Side-chain changes in a nanobody designed against a Limnobaculum DUF2513 protein

A leucine one place from the end of the target chain is the most distinctive residue of this site, with side chains from the nanobody's CDR1 and CDR3 loops gathered around it. The target is a DUF2513 domain-containing protein from Limnobaculum, and the site spans its tail and an adjoining helical surface.

Target sequence: MRRAMKRDLELLEVILSKVEQQPQGAPFITNKDFPNRDPALVAAHIQLLCDKHYIMAAQNGDDKWSISRITFDGYDYLELLRESTLT

Starting nanobody: QVQLQESGGGLVQAGGSLRLSCAASGRGSGLLEMGWFRQAPGKEREFVTAIKWFTGATNYADSVKGRFTISRDNAKNTAYLQMNSLKPEDTAVYYCAGLGLIDLDGGRPTIYWGQGTQVTVSS

Here is the predicted structure of the unmutated complex.
């Protein structure tokens, strides 16, 4: 079963925001940084962001991910998510 | 594609209250923002209120501040508009609006519209 499943814009924004806010020298973001979310859903969305080259991340077996940074294009996408408005 | 299902309109006396609902469904139903616009006969459609989905931040037109309250229920993908102290000038068709992205590959913002619900406030 391939999990390109339903996309959750909130989860994409949450993941990108957490990676963007990572201090220099801090440990890489992992699945543990999203404890109130379904782990499988988090892993799938990390994969989606990697597929689009919005983040740099590595899979460490068993649906475990380590995210090292947001890319330039990821930053632009996050800005789009934040700045789009009805007005 | 996102579909918006509106409900809650009707006829009410001045000073009364109504509550509108707008439920989002469909593929990629996550939205960045939801809200209402309204259009009275012979007038242009105008902004009423909106809520940012991620933060809960709200924005209100000056004409409704203090009388209308927007809220959300994330579990149901539904926004609510509580309208209190209604006036005849609030009479309009109210349109739910939702702001989303068409796809992940560049995400072009688009506005999804409900079919509209009539609110009539009699004196």
């Amino acid at each position: 079963m391939r999990r390109a499943m339903k996309r959750d814009l909130e989860l994409l924004e949450v993941i990108l925001s957490k990676v963007e806010q990572q201090p220099q020298g801090a440990p890489f973001i992992t699945n543990k940084d999203f404890p109130n979310r379904d782990p499988a859903l988090v892993a799938a969305h990390i994969q989606l962001l990697c597929d689009k080259h919005y983040i740099m991340a590595a899979q460490n077996g068993d649906d475990k991910w380590s995210i090292s940074r947001i890319t330039f294009d990821g930053y632009d996408y996050l800005e789009l998510l934040r700045e789009s408005t009805l007005t | 594609q996102v579909q918006l299902q509106e409900s809650g309109g009707g006829l009410v006396q001045a000073g009364g209250s109504l509550r509108l609902s707008c439920a989002a469904s469909g593929r990629g139903s996550g939205l960045l923002e939801m809200g209402w616009f309204r259009q009275a006969p012979g007038k242009e459609r105008e902004f009423v209120t909106a809520i940012k989905w991620f933060t809960g931040a709200t924005n209100y037109a000056d004409s409704v501040k203090g009388r209308f309250t927007i809220s959300r229920d994330n579990a149901k993908n539904t926004a609510y508009l509580q309208m209190n102290s209604l006036k005849p000038e609030d009479t309009a068709v109210y349109y739910c609006a939702g702001l989303g992205l068409i796809d992940l590959d560049g995400g072009r913002p688009t506005i999804y519209w409900g079919q509209g619900t009539q609110v009539t406030v009699s004196s």

Every structure and outcome here reflects a prediction model's view of the interface, not a laboratory measurement. Numbering is sequential along each chain and follows no antibody scheme. Each trial modifies the best design so far, called the reference, which is initially the starting nanobody.

In trial 1, the predicted binding outcome for Phe54Tyr/Ile111Phe is a loss. In the reference, binder Phe54 in CDR2 lies against target Leu9, Glu10 and Glu13, and binder Ile111 in CDR3 meets target Leu86. The variant cannot be placed reliably. Added bulk at either spot may be responsible.

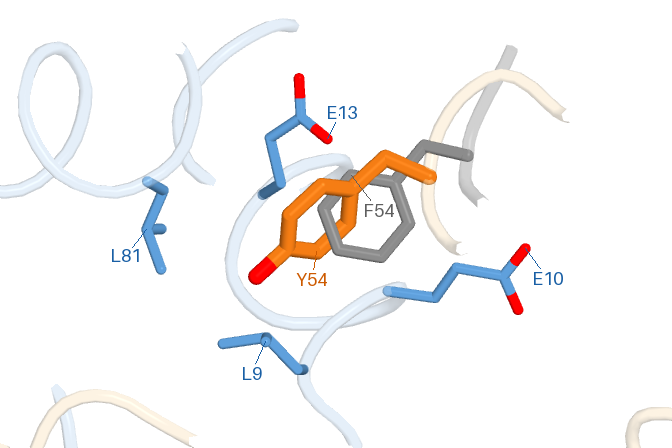
Phe54Tyr, with the old side chain in gray, the new one in orange and target Leu9, Glu10, Glu13 and Leu81 in blue. Throughout, dashed lines are the polar contacts of just the one model drawn; some don't hold up in repeat predictions, and the text doesn't count them.

With Gly28Thr/Phe54Leu/Gly107Pro in trial 2, the binder is expected to bind about as strongly, so the reference stays. Leu54 only grazes target Glu10, Pro107 brushes target Leu80 as glycine did, and Thr28 has no stable partner. Binder Leu101 and Leu104 also lose contacts, so the thinner interface does not explain the level result.

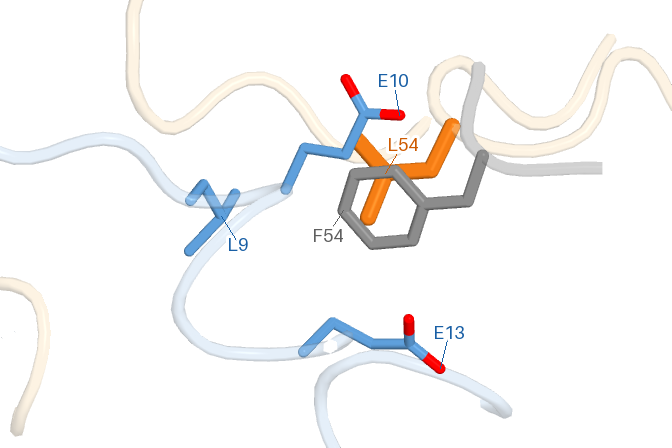
Phe54Leu beside target Leu9, Glu10 and Glu13.

In trial 3, Gly30Leu/Gly35Leu/Lys52Thr pushes predicted binding downward, leaving no dependable pose. Binder Lys52 normally hydrogen-bonds to the backbone of target Ser84, which threonine is probably too short to reach. The two CDR1 glycines lie near target Leu9 and Leu86, where leucines may not fit.

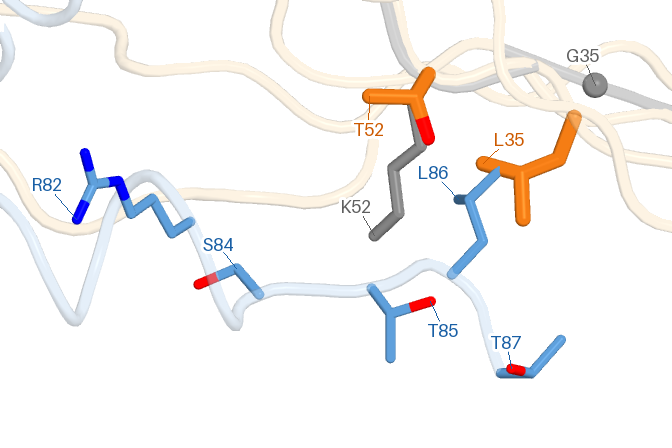
Lys52Thr and Gly35Leu, overlaid on the reference pose, near target Ser84, Thr85 and Leu86.

For trial 4, the model estimates that Leu104Ile/Asp105Phe boosts binding greatly, and this variant becomes the reference. In CDR3, Asp105 had formed a salt bridge with target Lys52. Phe105 instead nestles among target Leu12, Leu48, Leu49, Lys52, Tyr54 and Tyr77. Ile104 keeps target Arg7 and Leu12, trades Leu48 for Leu9, and moves its backbone hydrogen bond from target Tyr54 to Tyr77. Filling this largely hydrophobic pocket plausibly outweighs losing the salt bridge and some packing elsewhere, though neither change is tested alone.

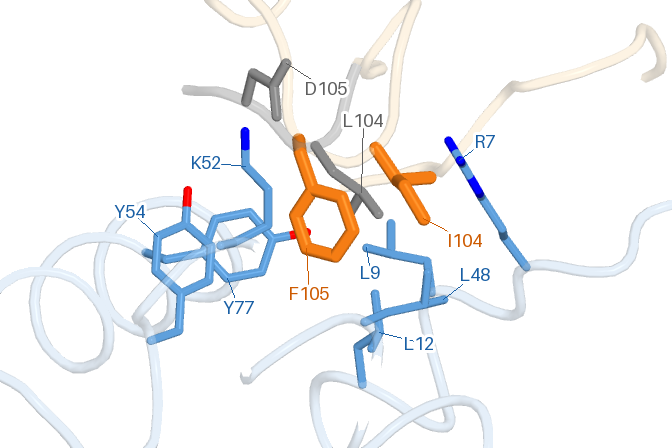
Leu104Ile/Asp105Phe among target Arg7, Leu9, Leu12, Leu48, Lys52, Tyr54 and Tyr77.

In trial 5, the computed outcome for Leu31Ile/Phe54Leu is a wash, and neither change is kept. Binder residue 31 skims target Leu9 in both forms. Leu54 retains target Glu10 and Glu13 but gives up Leu9 and Leu81, suggesting that the ring's extra reach is dispensable.

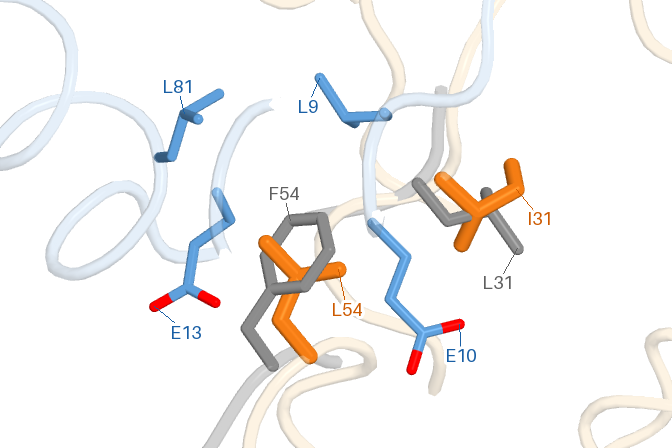
Leu31Ile/Phe54Leu with target Leu9, Glu10, Glu13 and Leu81.

Given Ala50Asp/Leu99Gly/Ile111Thr in trial 6, the binder is predicted to bind far less strongly, and its placement becomes uncertain. All the original side chains lie around target Leu86, Ala50 only loosely, and Leu99 also covers target Ser84 and Thr85. Removing nonpolar surface and adding charge probably makes a poor seat for a leucine.

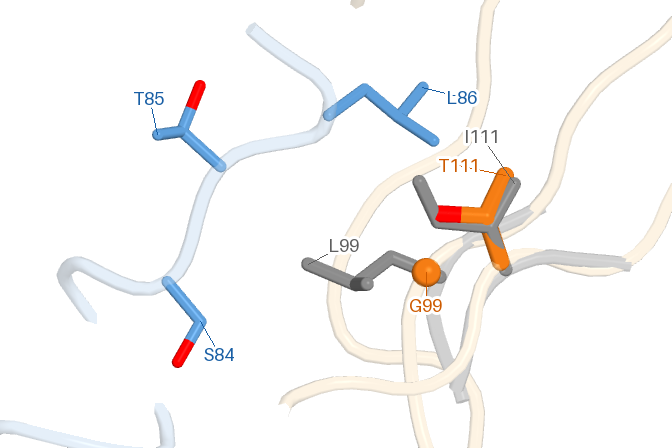
Leu99Gly and Ile111Thr, overlaid on the reference pose, with target Ser84, Thr85 and Leu86.

In trial 7, Ala97Arg alone drives modelled binding sharply downward. The small alanine at the base of CDR3 sits directly against target Leu86. A long, charged arginine likely has no room there, consistent with the lack of a credible pose.

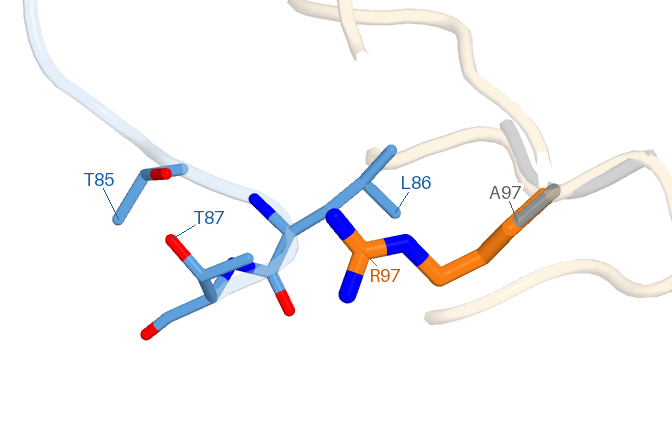
Ala97Arg, overlaid on the reference pose, with target Thr85, Leu86 and Thr87.

In trial 8, Phe54Leu/Gly107Arg/Thr110Pro is estimated to diminish binding greatly, and no reliable complex emerges. Binder residues 107 and 110 have no lasting target contact in the reference. Since Phe54Leu is tolerated in trial 5, suspicion falls on the CDR3 changes, perhaps through proline restricting the loop's backbone.

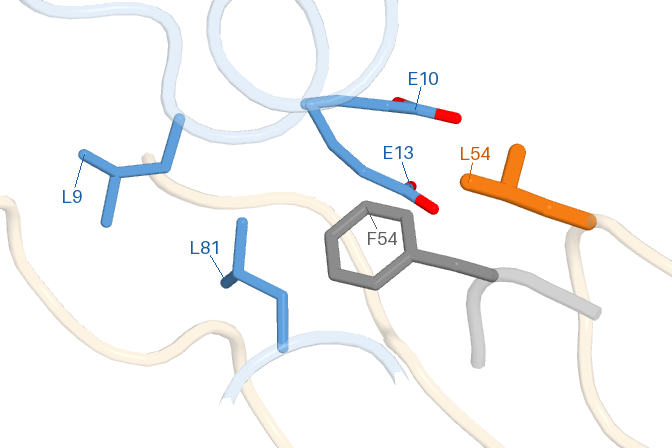
Phe54Leu near target Leu9, Glu10, Glu13 and Leu81.

The predicted outcome for Met34Tyr/Ile111Val in trial 9 is a large loss, with the pose unresolved. In the reference, Met34 is at the fringe of target Leu86 and Ile111 rests against it. Valine may loosen that packing, or tyrosine may disturb the nanobody's core.

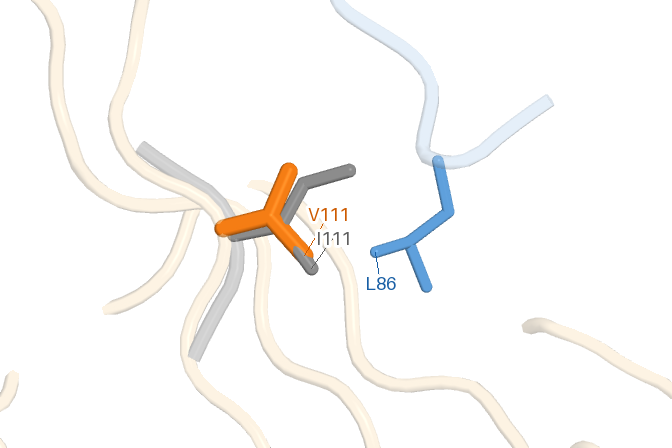
Ile111Val, overlaid on the reference pose, beside target Leu86.

With Gly26Asn/Gly98Ile in trial 10, the binder is expected to bind less strongly. Its residue 26 still has no stable partner, and residue 98 still only grazes target Leu86. The contacts do not explain the loss, although either glycine may permit a useful backbone shape.

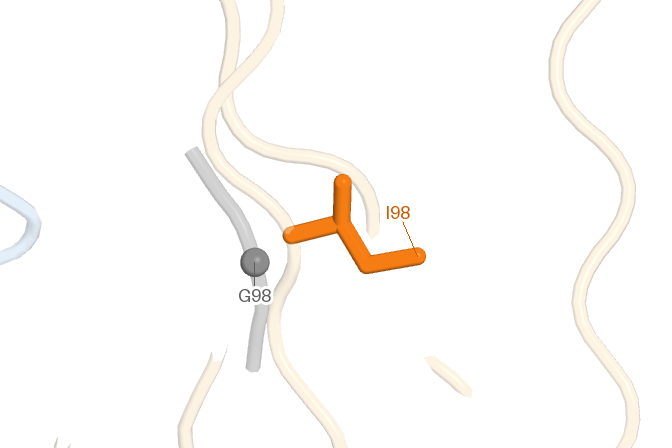
Gly98Ile, with no target residue close enough to draw.

In trial 11, Lys52Arg/Phe54Trp/Phe105Asp pushes predicted binding downward. Asp105 regains the salt bridge to target Lys52 but loses the pocket packing, and Trp54 holds only target Glu10. Binder Arg52 hydrogen-bonds to the backbone of target Leu81 as well as Ser84. The pose shifts, bringing in binder Phe37 and Ile102 while Leu32, Leu101 and Ile104 lose contacts. The new interactions apparently fail to replace the lost packing.

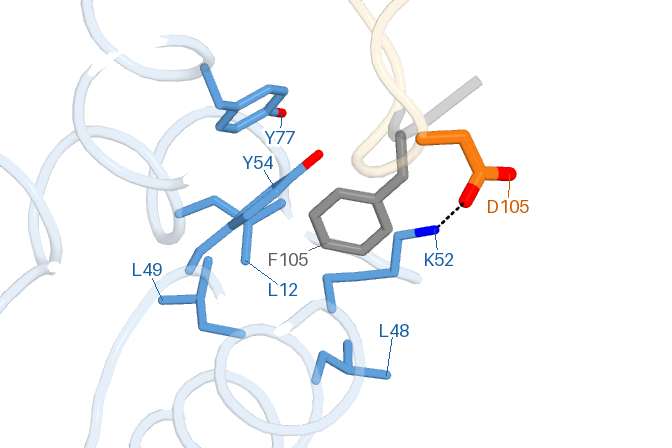
Phe105Asp among target Leu12, Leu48, Leu49, Lys52, Tyr54 and Tyr77.

For trial 12, the model estimates that Thr55Ser/Gly100Ala/Gly107Arg boosts binding, and all three changes enter the reference. Arg107 lies against target Tyr77, where glycine had no steady partner. Ser55 and Ala100 stay off the target, and binder Leu101 loses target Leu9. The arginine contact is a possible but unisolated cause. Its acceptance here also points toward Thr110Pro as the difficulty in trial 8.

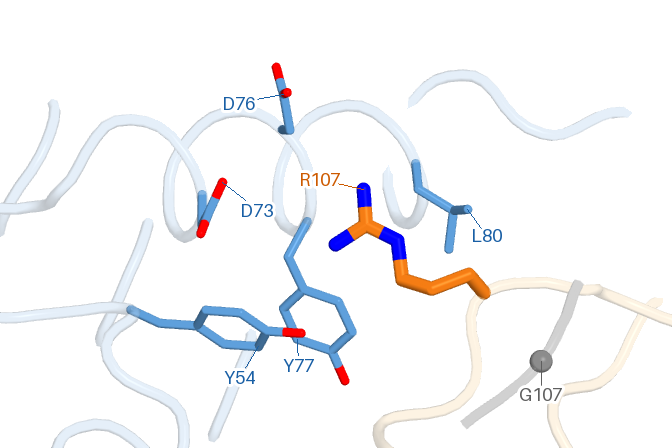
Gly107Arg near target Tyr54, Asp73, Asp76, Tyr77 and Leu80.

In trial 13, the computed outcome for Asp103Glu is a gain, and the change is carried forward. Neither acid engages the target steadily, but binder Leu101 recovers its contact with target Leu9. The benefit may be indirect, arising from a small adjustment of CDR3.

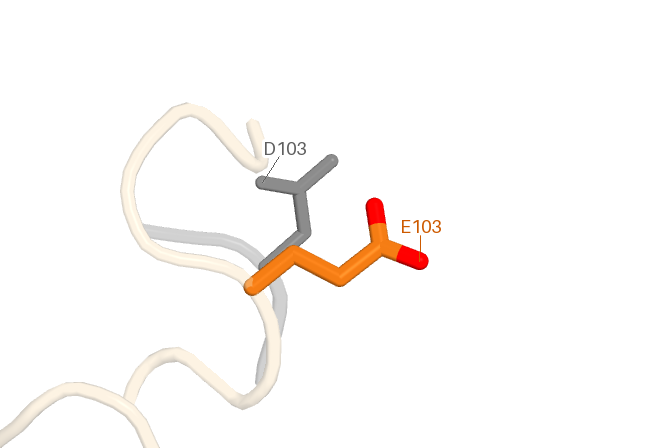
Asp103Glu, with no target residue near enough to show.

Given Leu31Val/Glu33Tyr/Phe54Lys in trial 14, the binder is predicted to bind far less strongly, and it finds no convincing pose. Binder Glu33 normally hydrogen-bonds to target Thr85 and the backbone of Leu86, an arrangement tyrosine is unlikely to reproduce. Lys54 also brings charge toward target Leu9, which binder residue 31 borders, so the cause may be shared.

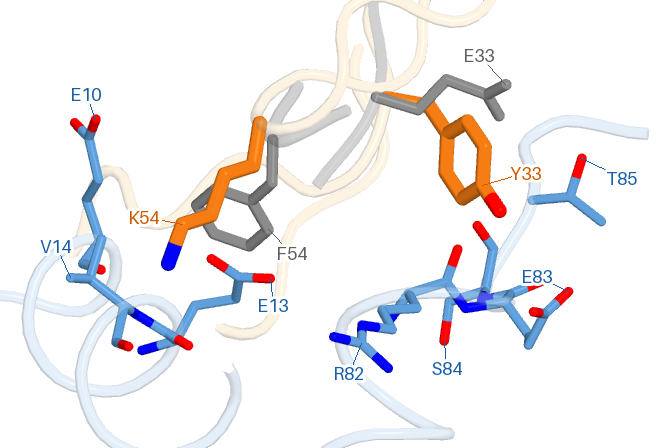
Glu33Tyr and Phe54Lys, overlaid on the reference pose, near target Glu10, Glu13, Ser84 and Thr85.

In trial 15, Leu32Ala sends modelled binding steeply downward, leaving the placement in doubt. Leu32 in CDR1 presses against target Leu81. Alanine probably leaves a gap there and may also give its own loop less support.

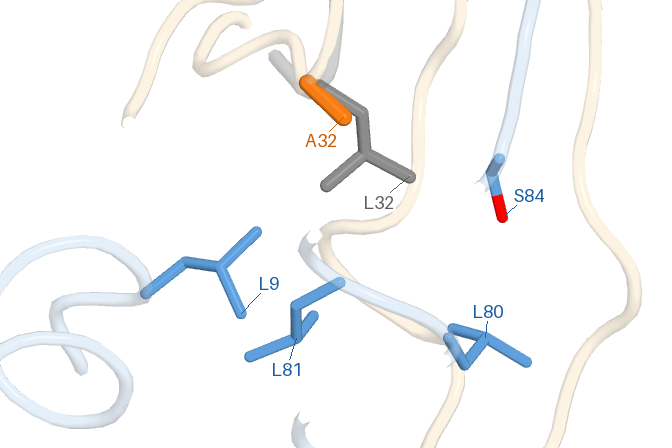
Leu32Ala, overlaid on the reference pose, with target Leu9, Leu80, Leu81 and Ser84.

In trial 16, Met34Ile/Phe105Lys/Arg107Asn is estimated to diminish binding greatly. Lys105 keeps none of the phenylalanine's contacts, plausibly because a positive charge suits neither the pocket's leucines nor target Lys52. Arg107, which in this reference forms a salt bridge with target Asp76 and touches Leu80, gives way to an asparagine that hydrogen-bonds to target Tyr54 and meets Tyr77. Binder Ile104 loses target Arg7 and its bond to Tyr77, while binder residue 34 remains peripheral.

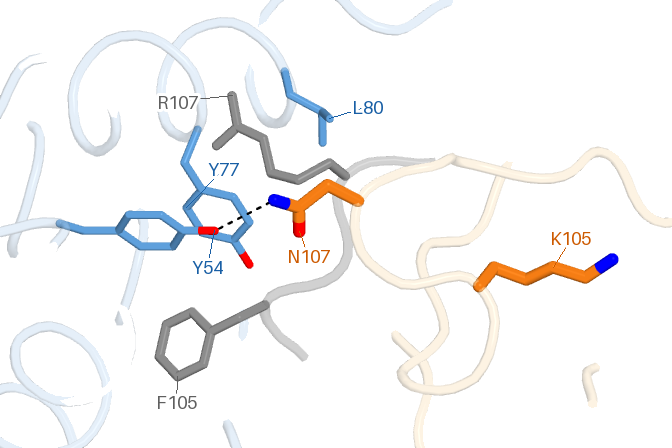
Phe105Lys and Arg107Asn, with the reference overlaid on the new pose, near target Tyr54, Tyr77 and Leu80.

The predicted outcome for Gly30Asp/Glu33Arg/Phe54Met in trial 17 is a large loss, with no trustworthy pose. Arginine cannot accept hydrogen bonds from the target's tail as Glu33 can. Asp30 also adds charge near target Leu9, and Met54 replaces the ring beside it, so no single change can be blamed.

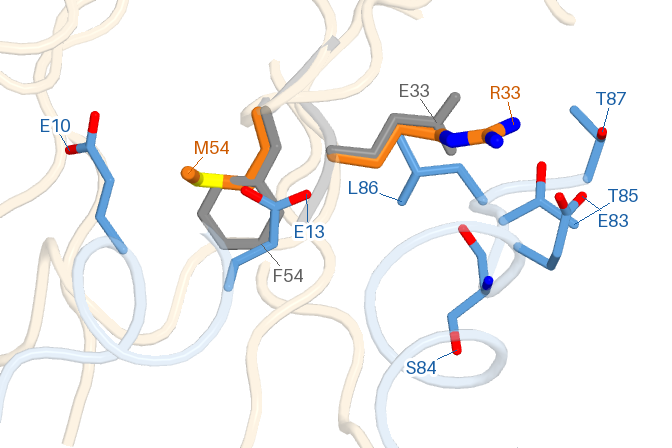
Glu33Arg and Phe54Met, overlaid on the reference pose, near target Glu10, Glu13, Thr85 and Leu86.

The best design overall comes from trial 13 and carries Thr55Ser/Gly100Ala/Asp103Glu/Leu104Ile/Asp105Phe/Gly107Arg. It is predicted to bind far better than the starting nanobody, and its interface is modelled with confidence.

Final sequence: QVQLQESGGGLVQAGGSLRLSCAASGRGSGLLEMGWFRQAPGKEREFVTAIKWFSGATNYADSVKGRFTISRDNAKNTAYLQMNSLKPEDTAVYYCAGLALIEIFGRRPTIYWGQGTQVTVSS

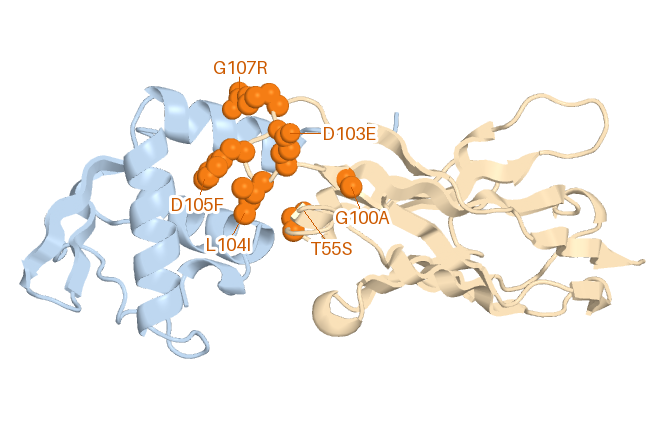
The final complex, with the target in pale blue, the binder in pale orange and side chains that differ from the start as orange spheres.

On the target's helices, the predictions favor a hydrophobic CDR3 tip. Binder Phe105 fills the pocket lined by target Leu12, Leu48, Leu49, Tyr54 and Tyr77, with binder Ile104 beside it on target Leu9 and Leu12. They also favor leucine at binder position 32 against target Leu81, glutamate at 103 and, less certainly, arginine at 107 near target Asp76. Binder position 54 accepts phenylalanine or leucine.

At the target's tail, the predictions favor keeping a snug nonpolar seat for Leu86, made of binder Ala97, Leu99 and Ile111 and secured by hydrogen bonds from binder Glu33 and Lys52. The clearest things to avoid are a bulky charged residue at binder position 97 and a truncated one at 32. Charge at 105, proline at 110 and replacements of Glu33, Lys52, Leu99 or Ile111 also accompany predicted losses, though always alongside other changes.